Researcher: The target is ribosome-binding factor A from an Erysipelotrichia bacterium.

Target sequence: MSLKKERLQSEILRHLTLIIRDDVKDSSVGYVTVTDVILNNDSSIAKVYVTFLDKYNKDEYRLAALNKAKGLIRSKLSKKLTIRKCPEIIFVLDTSLQKANRIDEIISQLNKEEEK

Starting antibody Fv, numbered sequentially along each chain: VH: EVQLVESGGGLVKPGGSLKLSCAASGFTFSSFMMSWVRQTPEKRLEWVAMINSGGGDTYYPDSVKGRFTISRDNAKNTLYLQMSSLRSEDTAMYYCARLEIGSYLAYWGQGTLVTVSS VL: DIQMTQSPASQSASLGESVTITCLASQTVSKVLAWYQQKPGKSPQLLIYAARVLADGVPSRFSGSGSGTKFSFKISSLQAEDFVSYYCQQLYNGTMTFGGGTKLEIK

Here is the predicted structure of the unmutated complex.
């Protein structure tokens, strides 16, 4: 991945963080954190990875609410970018910790079986 | 200008209770999650509580869970920390901090000192 | 809980040198990592968030990098005011933890 693409991804992440804070008024989105931005090869699509800080497992609801606002979010983003073409925005859940925890659960279950 | 001013610290004996306050100004307090972070005499930073913008969801590390209660009064722009069953290891400077989207703390108060000693 | 192991605990350096501070997370925190500066007698001040994004007003001699479990913080061309303490912080999975801190001292 080129240094120029990495800088654009960081710039997009910075702008999205502020846009979501300031311009997304739908309370059903909840507290969202942008964890990463990954551009495709021609920078036409940005995958925006997010997590939600919530005690209840309603991530699908919050993601759907965030995606309802993606037109507004992309419009605000396009005004902040120095490039002529703003990428399409796709919000996806960051499941990195859930994957790590699932592996730990499997190892714990195997250890319990060995103790029997 | 965003300002956070803590108060209510002091000397308390082990097993005692204390309630801290944080007065917020310069921003729409009801729009932000808030946090308490303490700094021990060894200069370690430890998170002790977070609360969502509406006050309905609270979060604690295991070290204080059941002993500390975070709350807020959005009409008074004030954040609180009720501490009970205090221990010597709770001795610290307690900071009020605003939690930003993106999971960082851009604004901190000056802190209020809590000393738990016989 | 995600433990953050910050190294070194202290570092001596001269004006104009560069230093690097490392934080290791016990589990992935993706890029949800911040760096703070703390001057004596003051509260911490944000320098970097999202592992690499400079906060407003922070000089460009500060930089950050990393993702997952290993993160680096660099100060290029050290100035006199940089010889203070630094901390990393994560809040990826709903619990916040800080590194143990690094005190930077002038040689």
């Amino acid at each position: 991945m080129s240094l120029k693409k990495e800088r654009l991804q960081s710039e997009i992440l910075r702008h999205l963080t502020l846009i979501i804070r300031d311009d997304v008024k739908d309370s059903s989105v909840g507290y969202v954190t942008v964890t990463d931005v990954i551009l495709n090869n021609d920078s036409s699509i940005a995958k925006v990875y997010v997590t939600f800080l919530d005690k209840y497992n309603k991530d699908e609801y919050r993601l759907a609410a965030l995606n309802k606002a993606k037109g507004l979010i992309r419009s605000k983003l396009s005004k902040k970018l120095t490039i002529r073409k703003c990428p399409e925005i796709i919000f996806v859940l960051d499941t990195s910790l859930q994957k790590a925890n699932r592996i730990d659960e499997i190892i714990s279950q195997l250890n319990k079986e060995e103790e029997k | 200008e965003v300002q956070l001013v803590e108060s209510g610290g002091g000397l308390v004996k082990p097993g005692g209770s204390l309630k801290l306050s944080c007065a917020a100004s310069g921003f729409t307090f009801s729009s932000f999650m808030m946090s308490w972070v303490r700094q021990t005499p060894e200069k370690r930073l430890e998170w002790v509580a977070m609360i969502n913008s509406g006050g309905g969801d609270t979060y604690y590390p295991d070290s204080v869970k059941g002993r500390f209660t975070i709350s807020r009064d959005n009409a008074k722009n004030t954040l609180y920390l009720q501490m009970s069953s205090l221990r010597s290891e709770d001795t610290a400077m307690y900071y009020c901090a605003r939690l930003e989207i993106g999971s960082y703390l851009a604004y901190w108060g000056q802190g209020t000192l809590v000393t738990v000693s016989s | 809980d995600i433990q953050m192991t910050q190294s070194p605990a202290s570092q001596s350096a001269s004006l104009g040198e560069s230093v690097t501070i490392t934080c290791l997370a016990s589990q992935t925190v993706s890029k949800v990592l911040a760096w703070y500066q703390q001057k004596p007698g003051k509260s911490p001040q944000l320098l970097i968030y999202a592992a690499r994004v400079l906060a407003d007003g922070v000089p460009s001699r500060f930089s950050g990098s990393g993702s997952g479990t290993k993160f680096s913080f660099k100060i290029s061309s050290l100035q006199a005011e940089d010889f203070v303490s630094y901390y990393c912080q994560q809040l990826y999975n709903g619990t916040m933890t800080f590194g143990g801190g690094t005190k930077l001292e002038i040689k």

Modeller: All structures and effects on binding here are computed, not measured.

Researcher: The first candidate is light-chain Y92→F, in CDR-L3. The tyrosine packs against target T35, T51, D94 and L97, and hydrogen-bonds to D94 and the L97 backbone.

Modeller: The mutation is predicted to be neutral, so the start remains the running best. Phenylalanine loses both hydrogen bonds and the T35 contact but keeps the other packing, suggesting that the hydroxyl is dispensable.

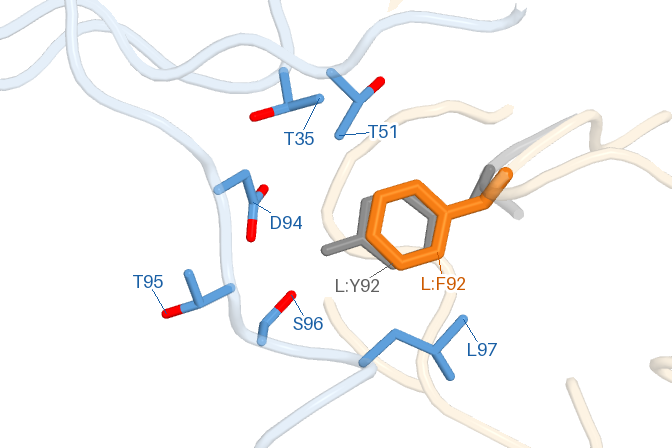
Light-chain Y92→F near target T35, T51, D94 and L97, with the old side chain gray, the new one orange and target residues blue. In every panel, a dashed line is a polar contact in that particular model; some don't hold up in repeat predictions, and the text doesn't count them.

Researcher: What about light-chain Y92→Q, which replaces that same ring with an amide?

Modeller: Predicted binding is weaker, and no reliable pose emerges. A flexible polar side chain probably cannot replace the ring's broad packing surface.

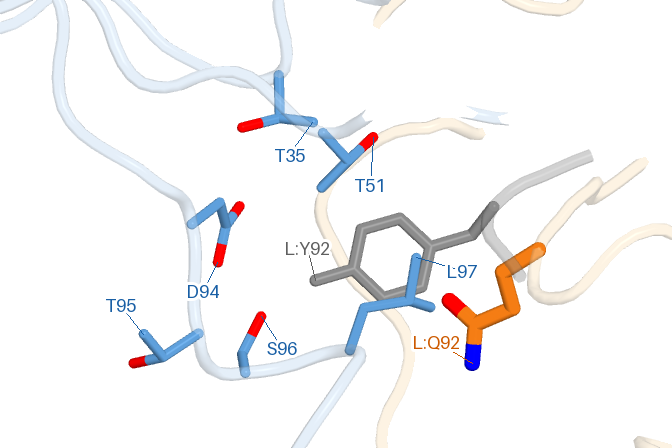
Light-chain Y92→Q with target T35, T51, D94 and L97.

Researcher: In CDR-L1, light-chain T28 rests against target S96 and L97. How does T28→A fare?

Modeller: It is predicted to be deleterious, and the antibody's placement is uncertain. Alanine may be too small to maintain contact with that helix.

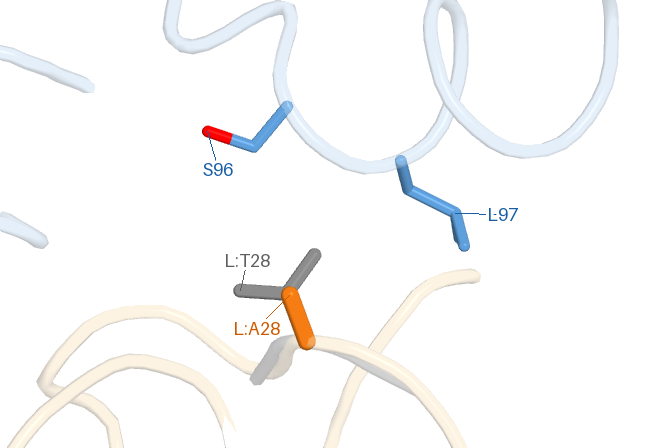
Light-chain T28→A, laid onto the earlier design's pose, beside target S96 and L97.

Researcher: Next come heavy-chain L99→A and light-chain Y49→N together. The CDR-H3 leucine packs against target Y31, while the framework tyrosine only grazes target R14.

Modeller: Predicted binding is far weaker, with no dependable pose. Lost packing on Y31 or lost support for the antibody's loops could be responsible, but the pair cannot be separated.

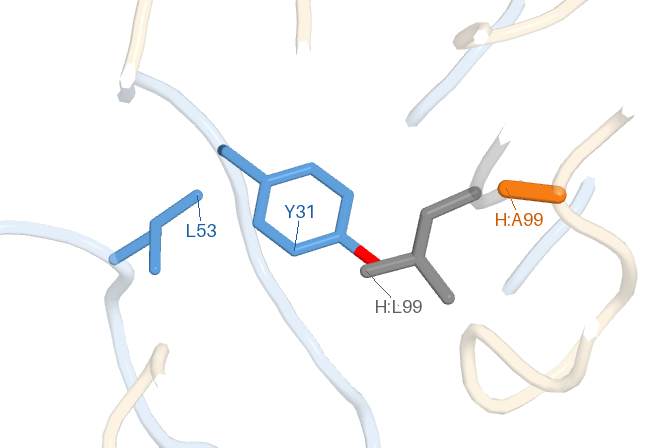
Heavy-chain L99→A with target Y31 and L53.

Researcher: And light-chain S30→H? This CDR-L1 serine hydrogen-bonds to target D94.

Modeller: Predicted binding is stronger, making this the running best. Histidine keeps the bond and adds packing against target T35, which may outweigh the contacts lost elsewhere with target I20, T51 and S96.

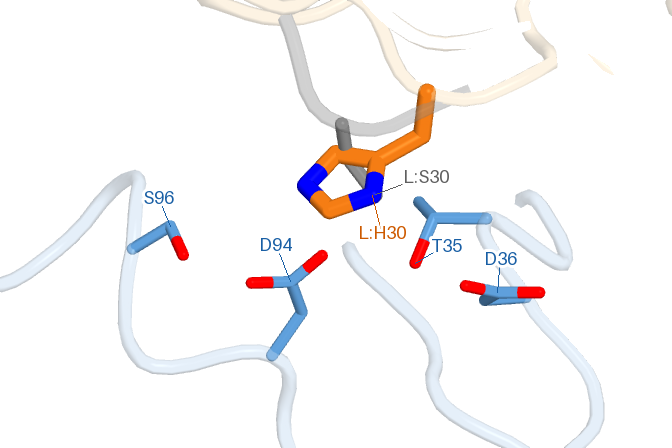
Light-chain S30→H with target T35, D36, D94 and S96.

Researcher: Heavy-chain I101, in CDR-H3, now lies against target R21, Y31 and V32. What does I101→Q do?

Modeller: That mutation is predicted to be deleterious. Glutamine still touches R21 and Y31 but loses V32, and its amide probably suits this partly hydrophobic patch less well.

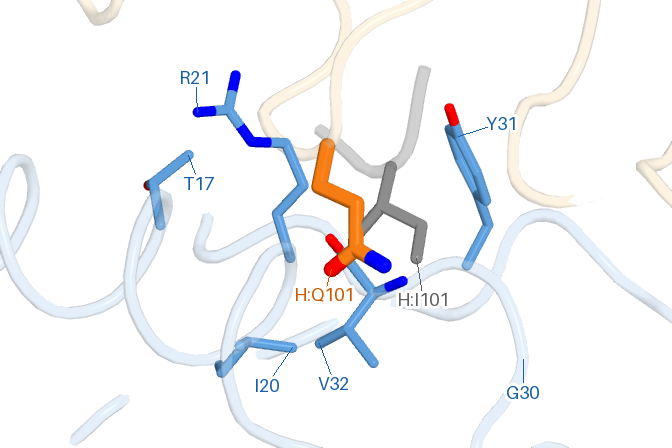
Heavy-chain I101→Q with target R21, Y31 and V32.

Researcher: Consider light-chain Y92→N. In the running best, the tyrosine contacts target T35, D94 and L97, with a hydrogen bond to D94.

Modeller: Predicted binding is much weaker, and the model finds no convincing arrangement. Both amides fare poorly where phenylalanine is tolerated, which points to a need for the ring.

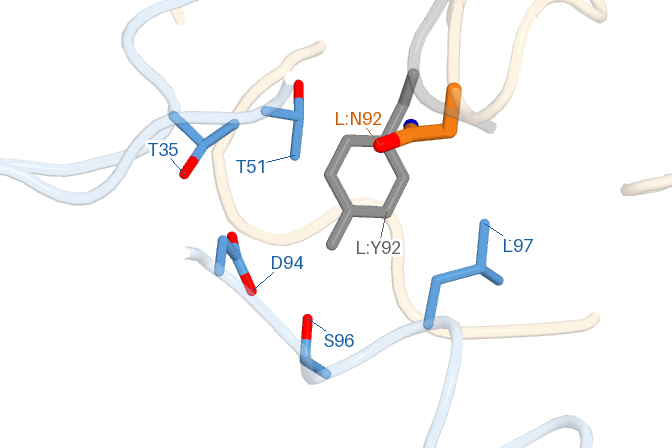
Light-chain Y92→N with target T35, D94 and L97.

Researcher: What if heavy-chain I101→F replaces the isoleucine touching target R21, Y31 and V32?

Modeller: This is predicted to be beneficial and becomes the running best. The ring leaves Y31 and V32 to cover T17, L18 and R21 on the target helix, where a larger nonpolar surface plausibly fits better. Heavy-chain G102 gains a backbone hydrogen bond to target T33, and M50 and S53 of that chain gain contacts, while its Y59 and L99 lose some.

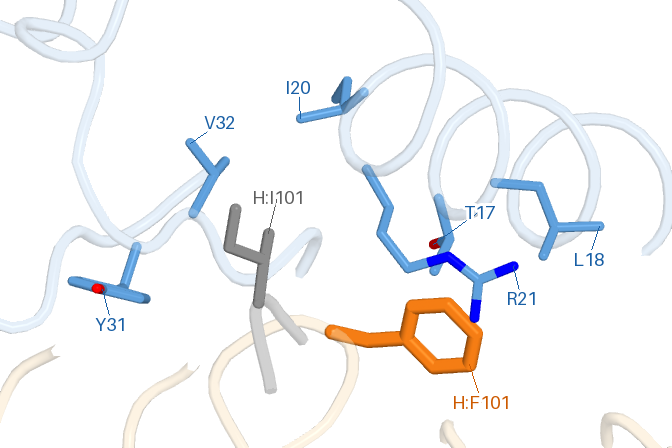
Heavy-chain I101→F with target T17, L18, R21, Y31 and V32.

Researcher: Next door, heavy-chain E100 forms a salt bridge with target R21. What happens with E100→H?

Modeller: Predicted binding is far weaker. Histidine hydrogen-bonds to R21, but the salt bridge is gone, as are the contacts of heavy-chain M50 and S53. The negative charge likely matters, especially with positively charged heavy-chain R98 also near R21.

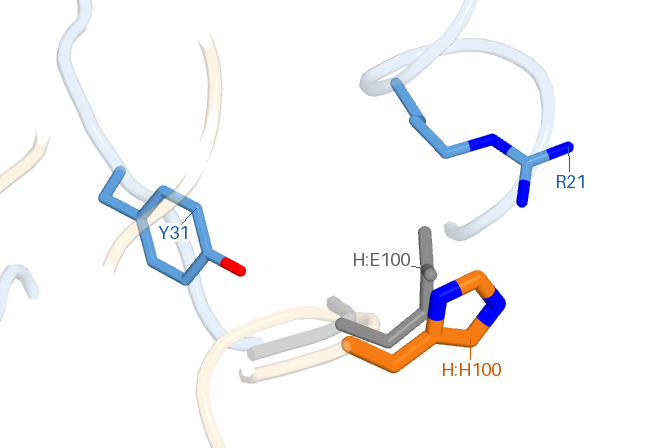
Heavy-chain E100→H with target R21 and Y31.

Researcher: How about heavy-chain G102→D, at the glycine whose backbone bonds to target T33?

Modeller: It is predicted to be strongly deleterious, leaving no trustworthy pose. There may be little room for a side chain so close to the target strand, particularly a charged one.

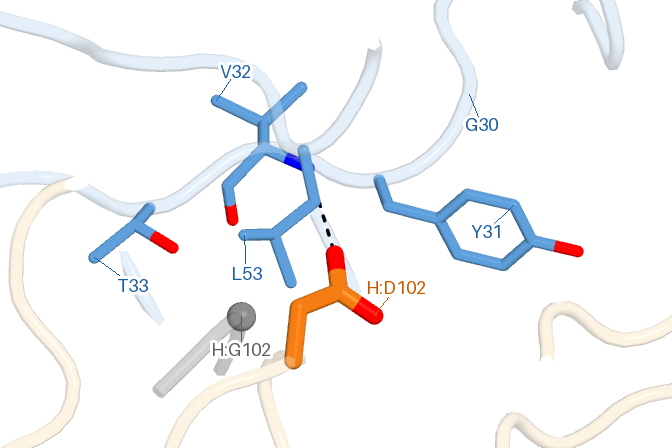
Heavy-chain G102→D with target Y31, V32, T33 and L53.

Researcher: And heavy-chain G102→P, at that same contact with target T33?

Modeller: Again predicted binding is much weaker, and the pose is unresolved. Proline lacks a backbone NH and restricts the loop. Together with aspartate, it suggests that glycine's small size or flexibility is needed.

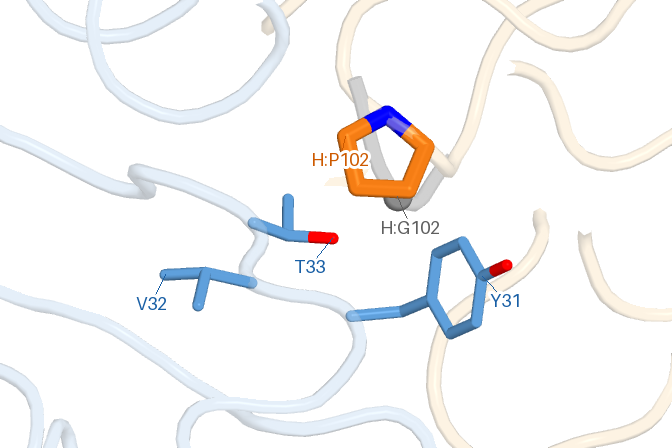
Heavy-chain G102→P with target Y31, V32 and T33.

Researcher: In CDR-H1, heavy-chain M33 packs against target Y31 and L53. What comes of M33→F?

Modeller: Predicted binding is stronger, so the running best takes it on. Phenylalanine keeps both contacts, reaches target D54 and makes a backbone hydrogen bond with Y31. Heavy-chain Y59 and L99 recover their lost contacts, although heavy-chain S53 loses its bond. The ring probably fills the space between these target loops more fully.

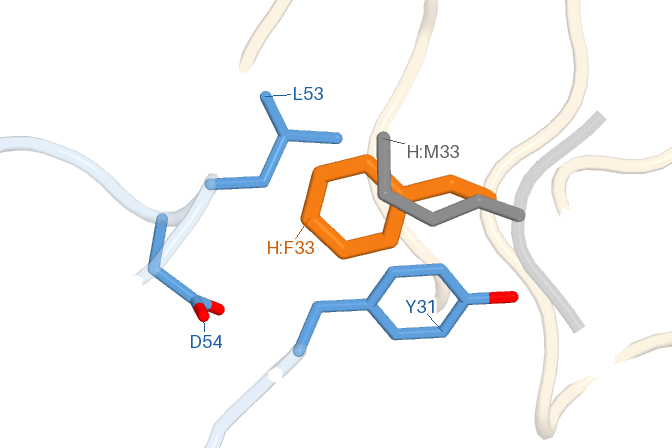
Heavy-chain M33→F with target Y31, L53 and D54.

Researcher: Now take heavy-chain Y59→G with G102→P. The CDR-H2 tyrosine packs against target K55 and bonds to the target L53 backbone, while the glycine bonds to target T33.

Modeller: The pair is predicted to be strongly deleterious, with no credible pose. The proline alone is very damaging in the earlier prediction, so this says little about Y59.

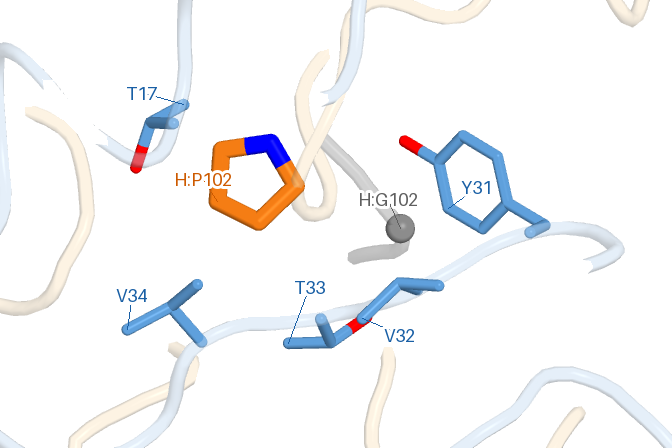
Heavy-chain G102→P with target T17, Y31, V32, T33 and V34.

Researcher: What about light-chain H30→S with V53→I? The histidine currently packs against target D94 and hydrogen-bonds to target S96. The valine, in CDR-L2, touches target R14.

Modeller: Together they are predicted to be beneficial, and both enter the running best. The restored serine bonds to D94, and isoleucine spans target S10 and R14. Light-chain R52 gains a salt bridge to target D36, and packing is added on target T33 and T51, while heavy-chain G102 loses its hydrogen bond. Broader helix coverage may help, but neither mutation can be credited alone.

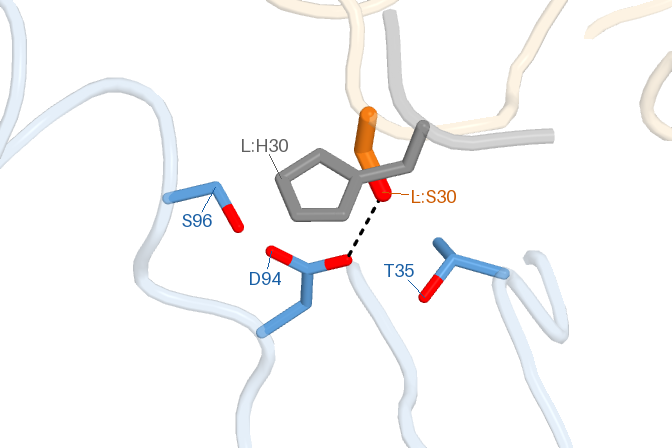
Light-chain H30→S with target T35, D94 and S96.

Researcher: Then heavy-chain F101→Y with G102→W? The phenylalanine covers target T17, L18 and R21 and has a backbone bond with target T33. The glycine only brushes target Y31, V32, T33 and L53.

Modeller: Predicted binding is far weaker, and no pose is well supported. Crowding by tryptophan would fit the other replacements of this glycine, but the tyrosine's own effect is unknown.

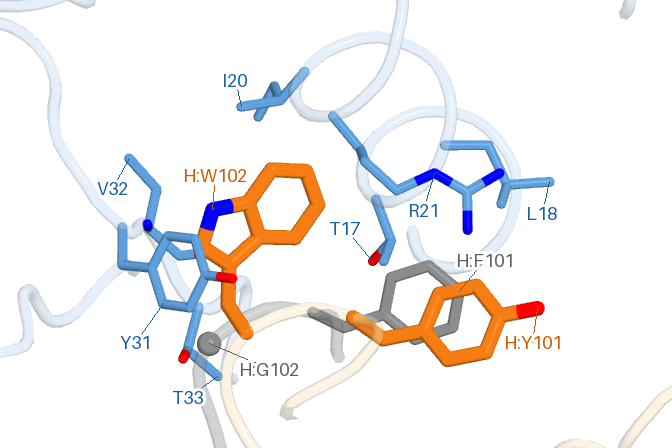
Heavy-chain F101→Y and G102→W with target T17, L18, R21, Y31 and T33.

Researcher: How does heavy-chain F33→L compare? The ring contacts target Y31, L53 and D54, with a backbone hydrogen bond involving Y31.

Modeller: Here predicted binding is weaker. Leucine retains only the Y31 packing, and heavy-chain Y59 trades its hydrogen bonds to the target backbone for packing on target L53. Like methionine, leucine seems to fill this site less well than the ring.

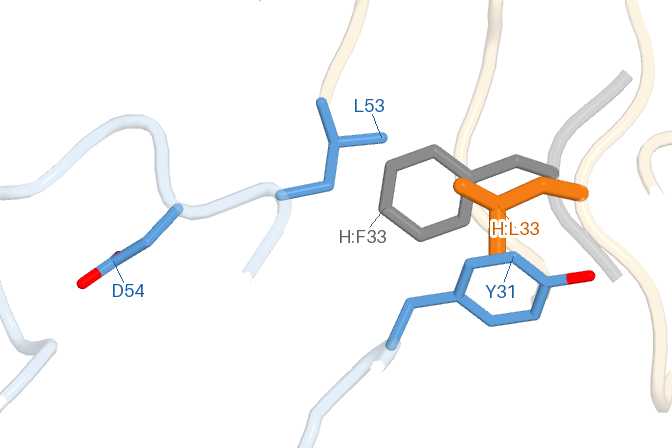
Heavy-chain F33→L with target Y31, L53 and D54.

Researcher: Which design is best overall?

Modeller: The one carrying heavy-chain M33→F and I101→F and light-chain V53→I, with light-chain position 30 back to serine. Its predicted binding is far stronger than the start's, and its interface is confidently modelled.

Final sequence: VH: EVQLVESGGGLVKPGGSLKLSCAASGFTFSSFFMSWVRQTPEKRLEWVAMINSGGGDTYYPDSVKGRFTISRDNAKNTLYLQMSSLRSEDTAMYYCARLEFGSYLAYWGQGTLVTVSS VL: DIQMTQSPASQSASLGESVTITCLASQTVSKVLAWYQQKPGKSPQLLIYAARILADGVPSRFSGSGSGTKFSFKISSLQAEDFVSYYCQQLYNGTMTFGGGTKLEIK

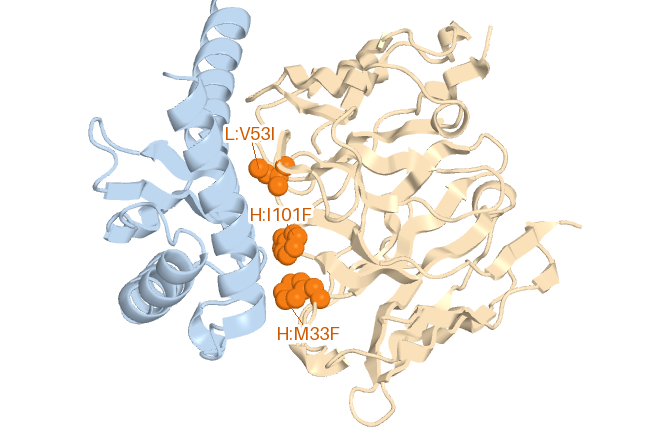
The whole final complex, with the target pale blue, the antibody pale orange and side chains that differ from the start as orange spheres.

Researcher: So what does this target want from a binder?

Modeller: The predictions favor aromatic rings at three places: heavy-chain 33 against target Y31 and L53, heavy-chain 101 against target T17, L18 and R21, and light-chain 92 against target T51 and D94. They also favor an acid at heavy-chain 100 facing target R21, glycine at heavy-chain 102, and threonine over alanine at light-chain 28.

Serine and histidine can each hydrogen-bond to the target from light-chain 30, and isoleucine at light-chain 53 has support only as part of a pair. The predictions argue against polar amides at heavy-chain 101 or light-chain 92, smaller side chains at heavy-chain 33, losing the salt bridge to target R21, and adding bulk or rigidity at heavy-chain 102.